# Exploring a minibinder's interface with an HMA domain-containing protein

Target, an HMA domain-containing protein from Myxococcia: MKKVIAGFLLAAGLSTAALAAEKTETIQVSGWHCGGCAAKTESALKDVKGVTTVLADRNKKSVTVTYDDSKVKRADLEKAITDSGFSAN

Starting binder, 76 residues: SFFARFAGYNKEVVEKIKAKAEEIFAKIDDEEARAKIQDLLFEYFKNRVEAGASNEQIVADLHDFLDDSYEEARNQ

Predicted structure:
């Protein structure tokens, strides 16, 4: 159930909050040399405030992150990955 | 009680994950290692559900996670 305000600039005093902040990015990750490494990467990224979803793909050696671009930047995601012991490319 | 965290999710999916997890956990004697795998297992599962992965993909991904986690635990 999606409740997107379609075609309305302003609905009678309802705050049309800026929804522009959510962004999805795929980050290549190196260093997944253990059975739980992808899961640890996901856990670290989920702990970043403003991250909505995280999905690691072990076959593509990447993680796809959906996040609030007004709160979190790619550099913050890369830092979380490197702080976990892995490399963001 | 660990699988109580899975309450409210798709029962068929949970049962398939549970069956594989119980097989793997029976082979891991180290309680601390099992607990770490259990914590990661639920979060890995939850992240796939939240991302809208198909039931088939969720089961496959969690089975692969469990196999890899067992191989790592066995080699320690």
């Amino acid at each position: 159930m999606k409740k997107v305000i379609a075609g309305f600039l302003l609905a009678a005093g309802l705050s049309t909050a800026a929804l522009a902040a959510e962004k999805t990015e795929t980050i290549q990750v190196s260093g997944w040399h253990c059975g739980g490494c992808a899961a640890k990467t996901e856990s670290a990224l989920k702990d970043v405030k403003g991250v909505t979803t995280v999905l690691a793909d072990r076959n593509k050696k990447s993680v796809t992150v959906t996040y609030d671009d007004s709160k979190v930047k790619r550099a913050d995601l890369e830092k979380a990955i490197t702080d976990s012991g892995f490399s963001a490319n | 009680s660990f699988f109580a965290r899975f309450a409210g999710y798709n029962k068929e999916v949970v049962e398939k994950i549970k069956a594989k997890a119980e097989e793997i956990f029976a082979k891991i004697d180290d309680e601390e290692a099992r607990a770490k795998i259990q914590d990661l297992l639920f979060e890995y599962f939850k992240n796939r559900v939240e991302a809208g992965a198909s039931n088939e993909q969720i089961v496959a991904d969690l089975h692969d996670f469990l196999d890899d986690s067992y191989e790592e635990a066995r080699n320690q």

The site spanned a target loop (Cys34 to Gly36), a helix (Ala38 to Lys46), a strand (Thr52 to Ala56) and nearby Arg58. The binder's helix 3 lay against the helix and strand, while its helix 4 reached target Gly35, Ala39 and Arg58.

Nothing was measured: all structures and outcomes here were computed predictions. Each mutant was built from, and compared with, the best design so far, called the baseline.

## Leu40Gln/Arg48Tyr/Asp68Phe

Leu40Gln/Arg48Tyr/Asp68Phe was worth a look, because it greatly impaired predicted binding. Binder Leu40 had rested on target Ala39, while binder Arg48 and Asp68 had formed salt bridges with target Glu42 and Arg58, respectively. The mutant could not be placed reliably, plausibly because aromatic rings could not supply those charge pairs.

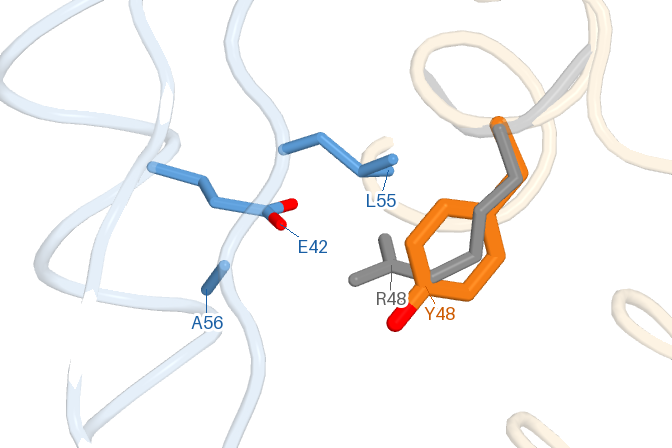
Arg48Tyr overlaid on the earlier pose, with the old side chain gray, the new one orange, and target Glu42, Leu55 and Ala56 blue. Here and below, any dashes link polar atoms that lie close in one sampled model; some don't hold up in repeat predictions, and the text doesn't count them.

## Asn47Leu/Arg48Leu

All told, the Asn47Leu/Arg48Leu mutant was predicted to bind far more weakly. Both original helix 3 residues had engaged target Glu42, and the arginine had also touched target Leu55 and hydrogen-bonded to the Ala56 backbone. Leucine side chains cannot make polar bonds, which may explain why no dependable pose emerged.

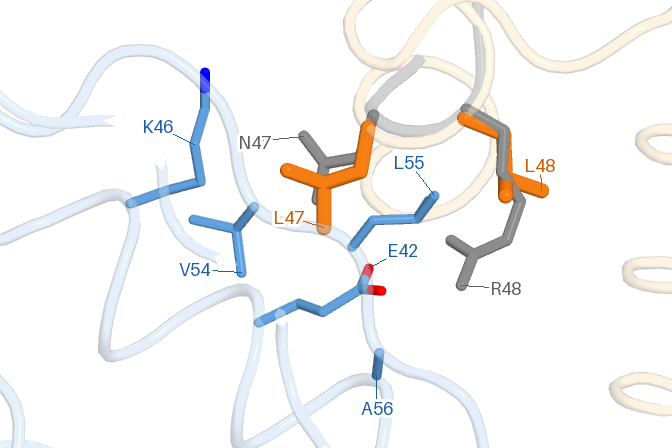
Asn47Leu/Arg48Leu overlaid on the earlier pose, near target Glu42, Leu55 and Ala56.

## Asn47His/Ser69Asp/Glu72Leu

For Asn47His/Ser69Asp/Glu72Leu, the computed verdict was a large loss. Binder Asn47 had hydrogen-bonded to target Glu42. On helix 4, Ser69 had grazed target Gly35 and Glu72 had bonded to that glycine's backbone. The mutant's placement was uncertain, and no single replacement could be blamed.

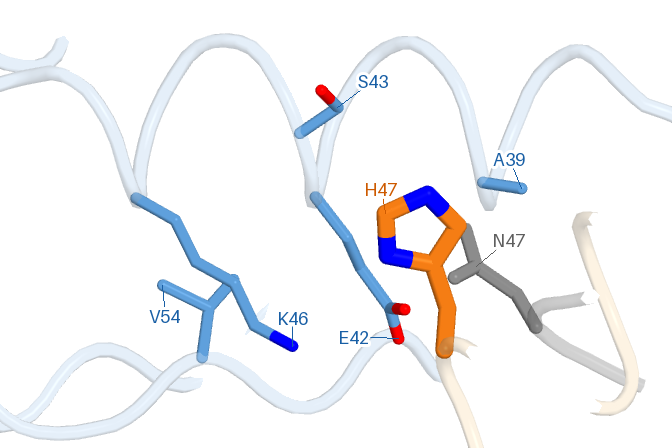
Asn47His with target Glu42, Ser43 and Lys46.

## Tyr44Asn/Glu50Ser/Glu72Lys

Computed against the baseline, Tyr44Asn/Glu50Ser/Glu72Lys came out strongly negative for binding. Binder Tyr44 had covered target Ala38, Ala39 and Glu42, and binder Glu50 had paired with target Lys46. Shortening both and reversing the charge at position 72 probably removed several supports at once, and no convincing complex was found.

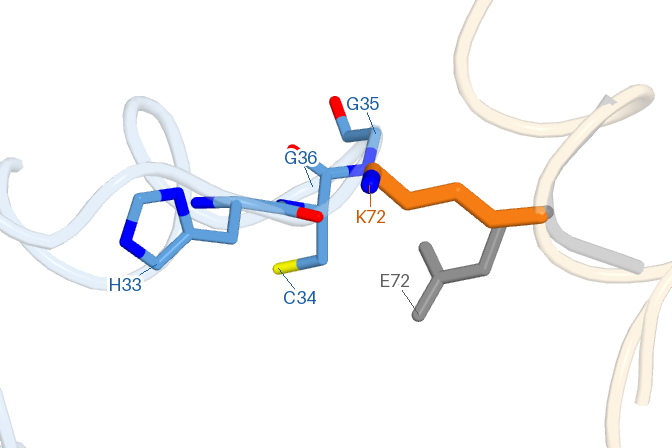
Glu72Lys overlaid on the earlier pose, beside target His33 to Gly36.

## Asn47Gln/Asp68Glu

Asn47Gln/Asp68Glu was flagged in the prediction as probably far looser than the baseline. Each replacement kept its functional group but added a methylene, and the binder no longer docked convincingly. The original contact with target Glu42, Arg58 or both may have depended on side-chain length as well as chemistry.

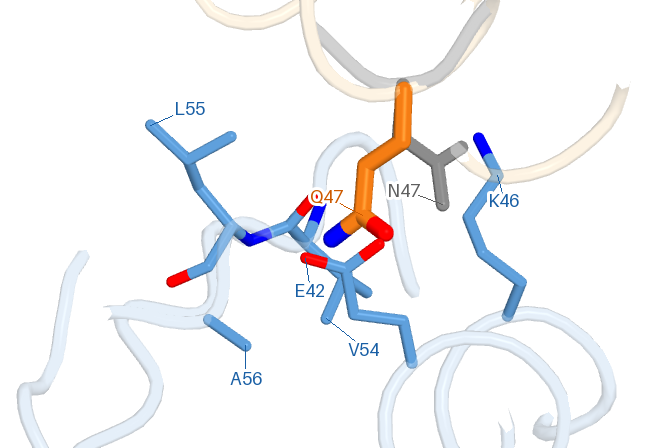
Asn47Gln overlaid on the earlier pose, near target Glu42, Lys46 and Val54.

## Asn47Val

Asn47Val merited a look, because it severely impaired modelled binding. Valine could not reproduce the asparagine's hydrogen bond to target Glu42, and this replacement alone left the pose unresolved. That suggested a need for a short polar amide here, although valine's branched shape also suits helices poorly.

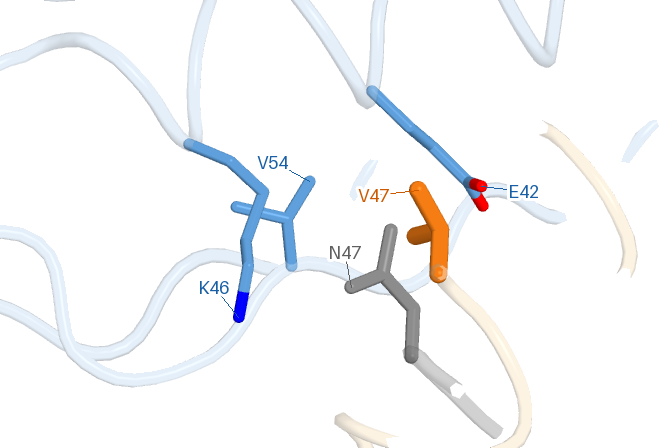
Asn47Val with target Glu42, Lys46 and Val54.

## Ser69Tyr

All told, the Ser69Tyr mutant was predicted to bind more strongly. Where serine had only brushed target Gly35, tyrosine lay against Gly35 and Gly36. Glycines leave their backbone exposed, which probably suited a flat ring. Binder Glu43 also gained a hydrogen bond to target Ser43, and binder Phe65 reached target Gly36. This mutant became the baseline.

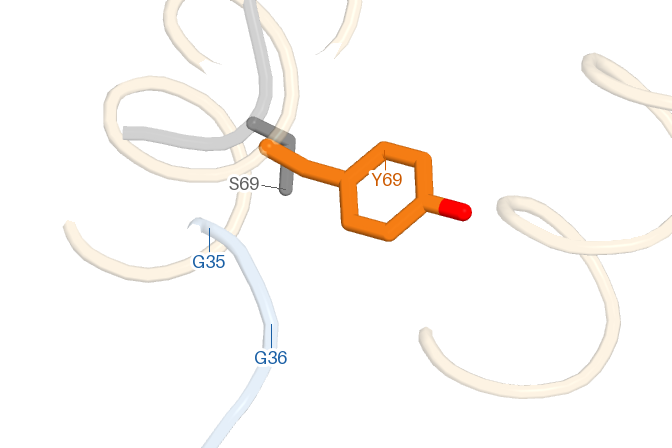
Ser69Tyr with target Gly35 and Gly36.

## Leu40His/Ala51Leu/Glu72Met

For Leu40His/Ala51Leu/Glu72Met, the predicted verdict was a heavy loss. Binder Leu40 had contacted target Ala39 and Lys40, binder Ala51 target Leu55, and binder Glu72 target Cys34 and the Gly35 backbone. Crowding at position 51 or a lost hydrogen bond at 72 was conceivable, but there was no trustworthy pose to check.

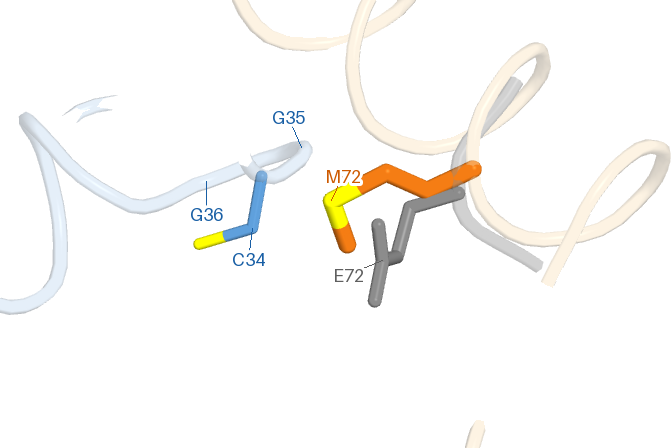
Glu72Met overlaid on the earlier pose, beside target Cys34, Gly35 and Gly36.

## Lys36Glu/Glu72Asp

Computed against the baseline, Lys36Glu/Glu72Asp came out positive for binding. Lys36, on helix 3, had lacked a stable partner, whereas glutamate formed a salt bridge with target Lys40, perhaps turning repulsion into attraction. The shorter Asp72 rested on target Gly35, giving up the backbone bond and the Cys34 contact. Binder Asp68 gained a hydrogen bond to the target's Gly36 backbone and packing against Arg58. Both replacements were carried forward, their separate contributions unknown.

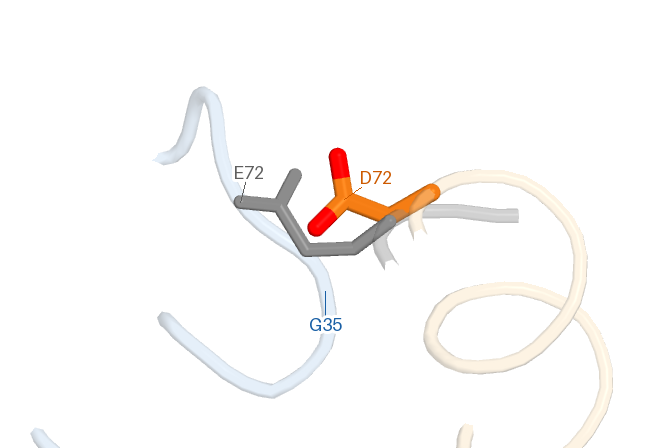
Glu72Asp beside target Gly35, with the old binder overlaid on the new pose.

## Ala26Lys/Asn55Asp/Ala73Val

Ala26Lys/Asn55Asp/Ala73Val was flagged in the prediction as probably tighter than the baseline. Binder position 26 lay on helix 2, and 55 and 73 on helix 4. None made lasting contact with the target before or after, so contacts did not explain the gain. All three replacements were kept.

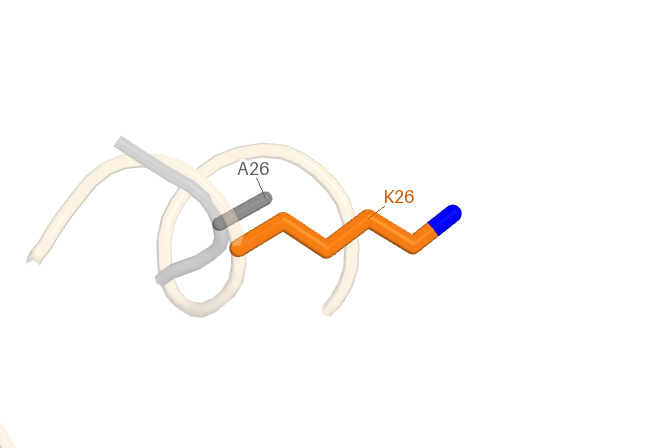
Ala26Lys, with no target residue near enough to draw.

## Leu62Ala/Gln76Arg

Leu62Ala/Gln76Arg was worth a look, because it improved predicted binding. Neither position 62 on helix 4 nor position 76 at the binder's end consistently touched the target in either form, leaving this result unexplained too. Both replacements joined the baseline.

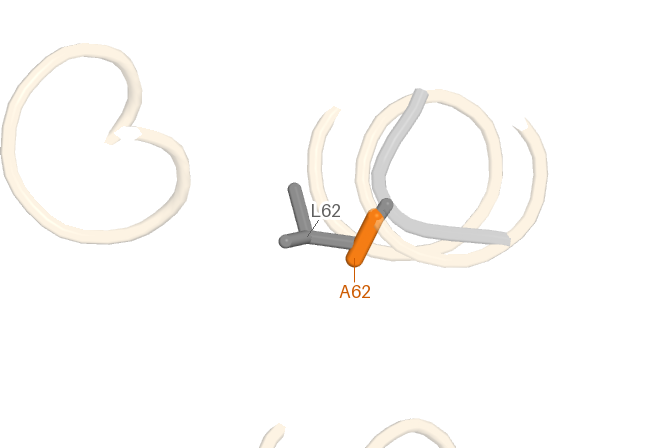
Leu62Ala, with no target residue within drawing distance.

## Tyr69Glu

All told, the Tyr69Glu mutant was expected to bind far more weakly. In this baseline the tyrosine only skimmed target Gly35 and Gly36, as did the glutamate. The losses appeared elsewhere: binder Glu43 released target Ser43, binder Phe65 left target Gly36, and binder Asp64 lost a salt bridge it had by then formed with target Arg58. The ring may therefore have helped seat the wider interface.

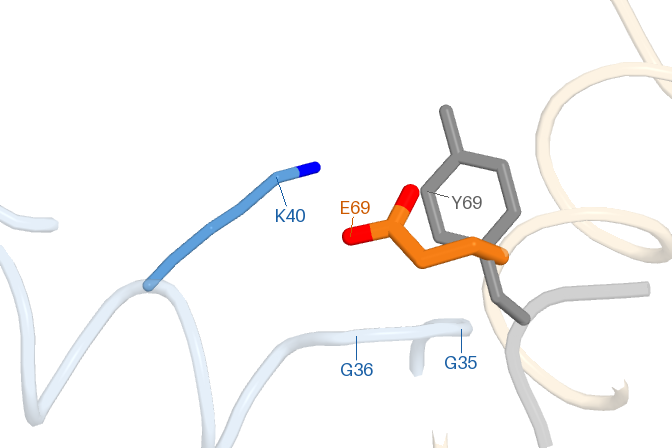
Tyr69Glu with target Gly35, Gly36 and Lys40.

## Arg48Phe/Asp64Gln/Asp68Leu

For Arg48Phe/Asp64Gln/Asp68Leu, the modelled verdict was a large loss. The replacements neutralized the binder arginine paired with target Glu42 and both aspartates paired with target Arg58. No reliable docking remained, consistent with those charges anchoring helices 3 and 4.

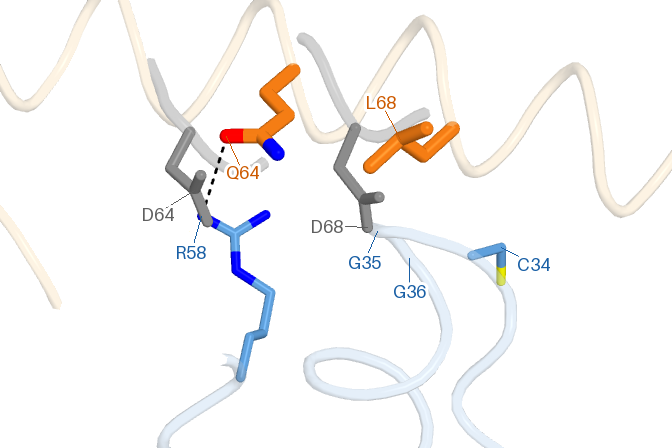
Asp64Gln/Asp68Leu with target Gly35, Gly36 and Arg58.

## Glu43Pro/Ala60Lys

Computed against the baseline, Glu43Pro/Ala60Lys came out strongly negative for binding. Proline dropped the hydrogen bond to target Ser43, while position 60 on helix 4 had no steady partner either way. Binder Asn47, Asp64 and Asp68 also lost contacts with target Lys46, Arg58 and Gly36, respectively. Proline might have distorted helix 3, though its effect was not isolated.

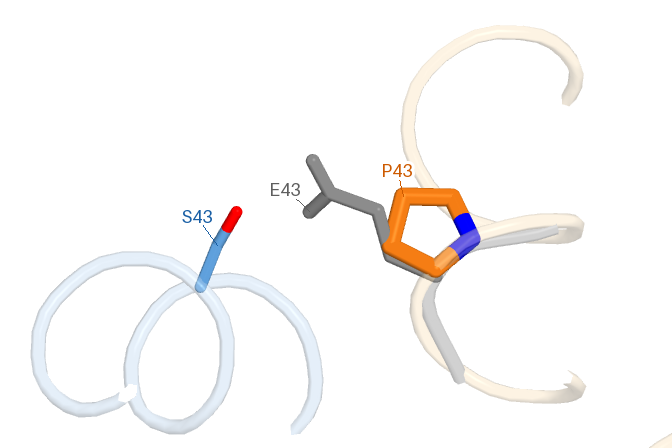
Binder Glu43Pro with target Ser43.

## Arg48Lys/Glu50Gln

Arg48Lys/Glu50Gln was flagged in the prediction as probably much looser than the baseline. Lysine kept the charge but lacked arginine's broad guanidinium group, which likely helped reach both target Glu42 and the Ala56 backbone. Glutamine could not keep the salt bridge to target Lys46. Either change might have accounted for the mutant's uncertain placement.

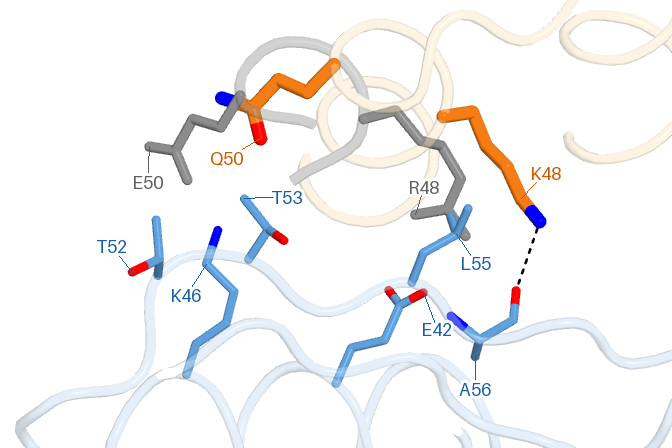
Arg48Lys/Glu50Gln with target Glu42, Lys46, Leu55 and Ala56.

## Glu50Ala/Asp68Gly

Glu50Ala/Asp68Gly merited a look, because it sharply impaired computed binding. Alanine traded the salt bridge with target Lys46 for a faint touch on Thr53. Glycine lost target Arg58 and merely grazed Gly35 and Gly36. Binder Glu43 and Phe65 also let go of target Ser43 and Gly36, respectively. Missing charges and a more flexible helix 4 were both plausible causes.

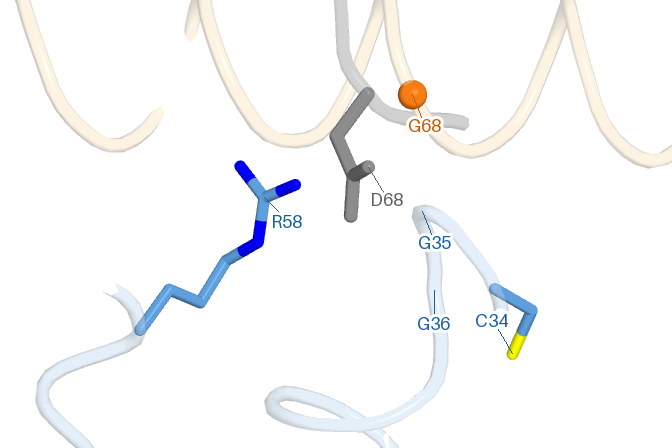
Asp68Gly with target Gly35, Gly36 and Arg58.

## Glu43His/Asn47Met

All told, the Glu43His/Asn47Met mutant was predicted to bind much more weakly. Histidine did not hold target Ser43, and methionine still leaned on target Lys46 but made no hydrogen bond to Glu42. Binder Glu50 lost its bridge to target Lys46, and binder Asp72 a bond it had acquired to the target's Gly35 backbone. Packing apparently could not substitute for these polar links.

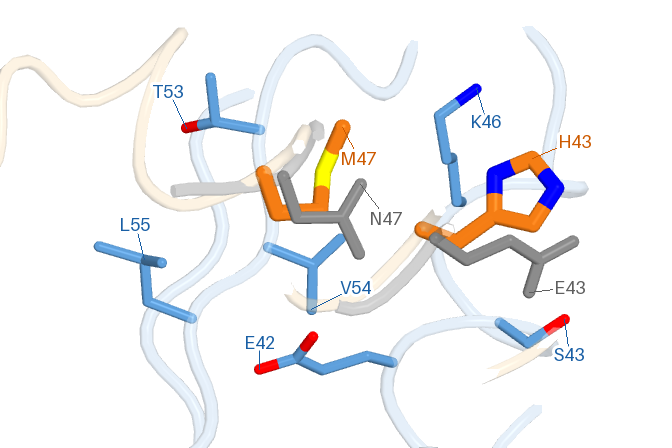
Glu43His/Asn47Met with target Glu42, Ser43 and Lys46.

## Glu36Thr/Tyr69Trp

For Glu36Thr/Tyr69Trp, the computed verdict was a steep loss. Threonine gave up the salt bridge to target Lys40, while tryptophan met target Gly35 and Gly36 more fully than tyrosine had. The lost charge pair may have outweighed that packing, or the larger ring may have carried its own cost.

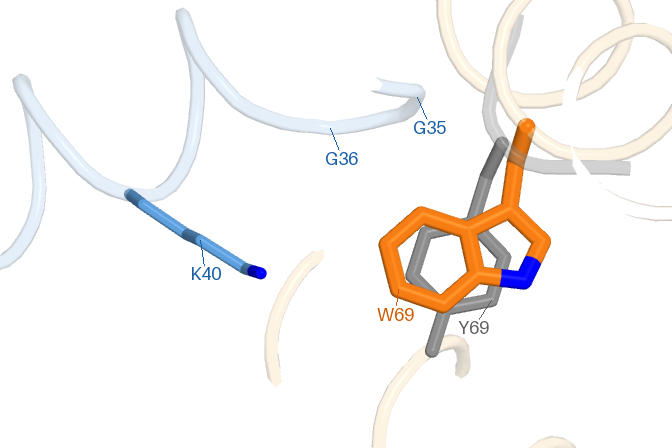
Tyr69Trp with target Gly35, Gly36 and Lys40.

## The final design and what this target wants

The best design carried Ala26Lys/Lys36Glu/Asn55Asp/Leu62Ala/Ser69Tyr/Glu72Asp/Ala73Val/Gln76Arg. It was predicted to bind far better than the start, with a confidently modelled interface.

Final sequence: SFFARFAGYNKEVVEKIKAKAEEIFKKIDDEEARAEIQDLLFEYFKNRVEAGASDEQIVADAHDFLDDYYEDVRNR

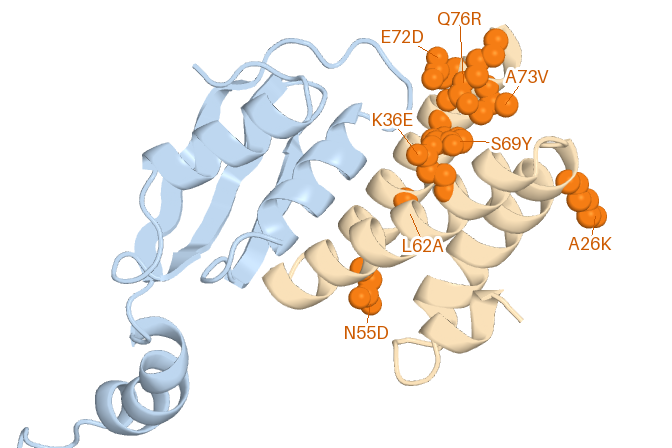
The final complex, with the target pale blue, the binder pale orange and side chains that differ from the start as orange spheres.

On binder helix 3, the predictions favored Asn47 and Arg48 facing target Glu42, flanked by glutamates at 36, 43 and 50 for target Lys40, Ser43 and Lys46. Binder Leu40 and Tyr44 supplied packing around target Ala39, and the binder's small Ala51 fitted against target Thr53 and Leu55.

On helix 4, they favored aspartates at 64 and 68 for target Arg58, with Phe65, Tyr69 and Asp72 around the target's glycine loop. Only Asn47 and Tyr69 were supported by single replacements; the other preferences were inferred from contacts and combined mutants.

The predictions disfavored mutants that swapped polar anchors for hydrophobic residues, put an acid at position 69, or placed proline or glycine in the contacting helices. Even conservative combinations involving binder positions 47, 48, 50 and 68 fared badly, suggesting that this target wanted side chains matched in length and shape as well as charge.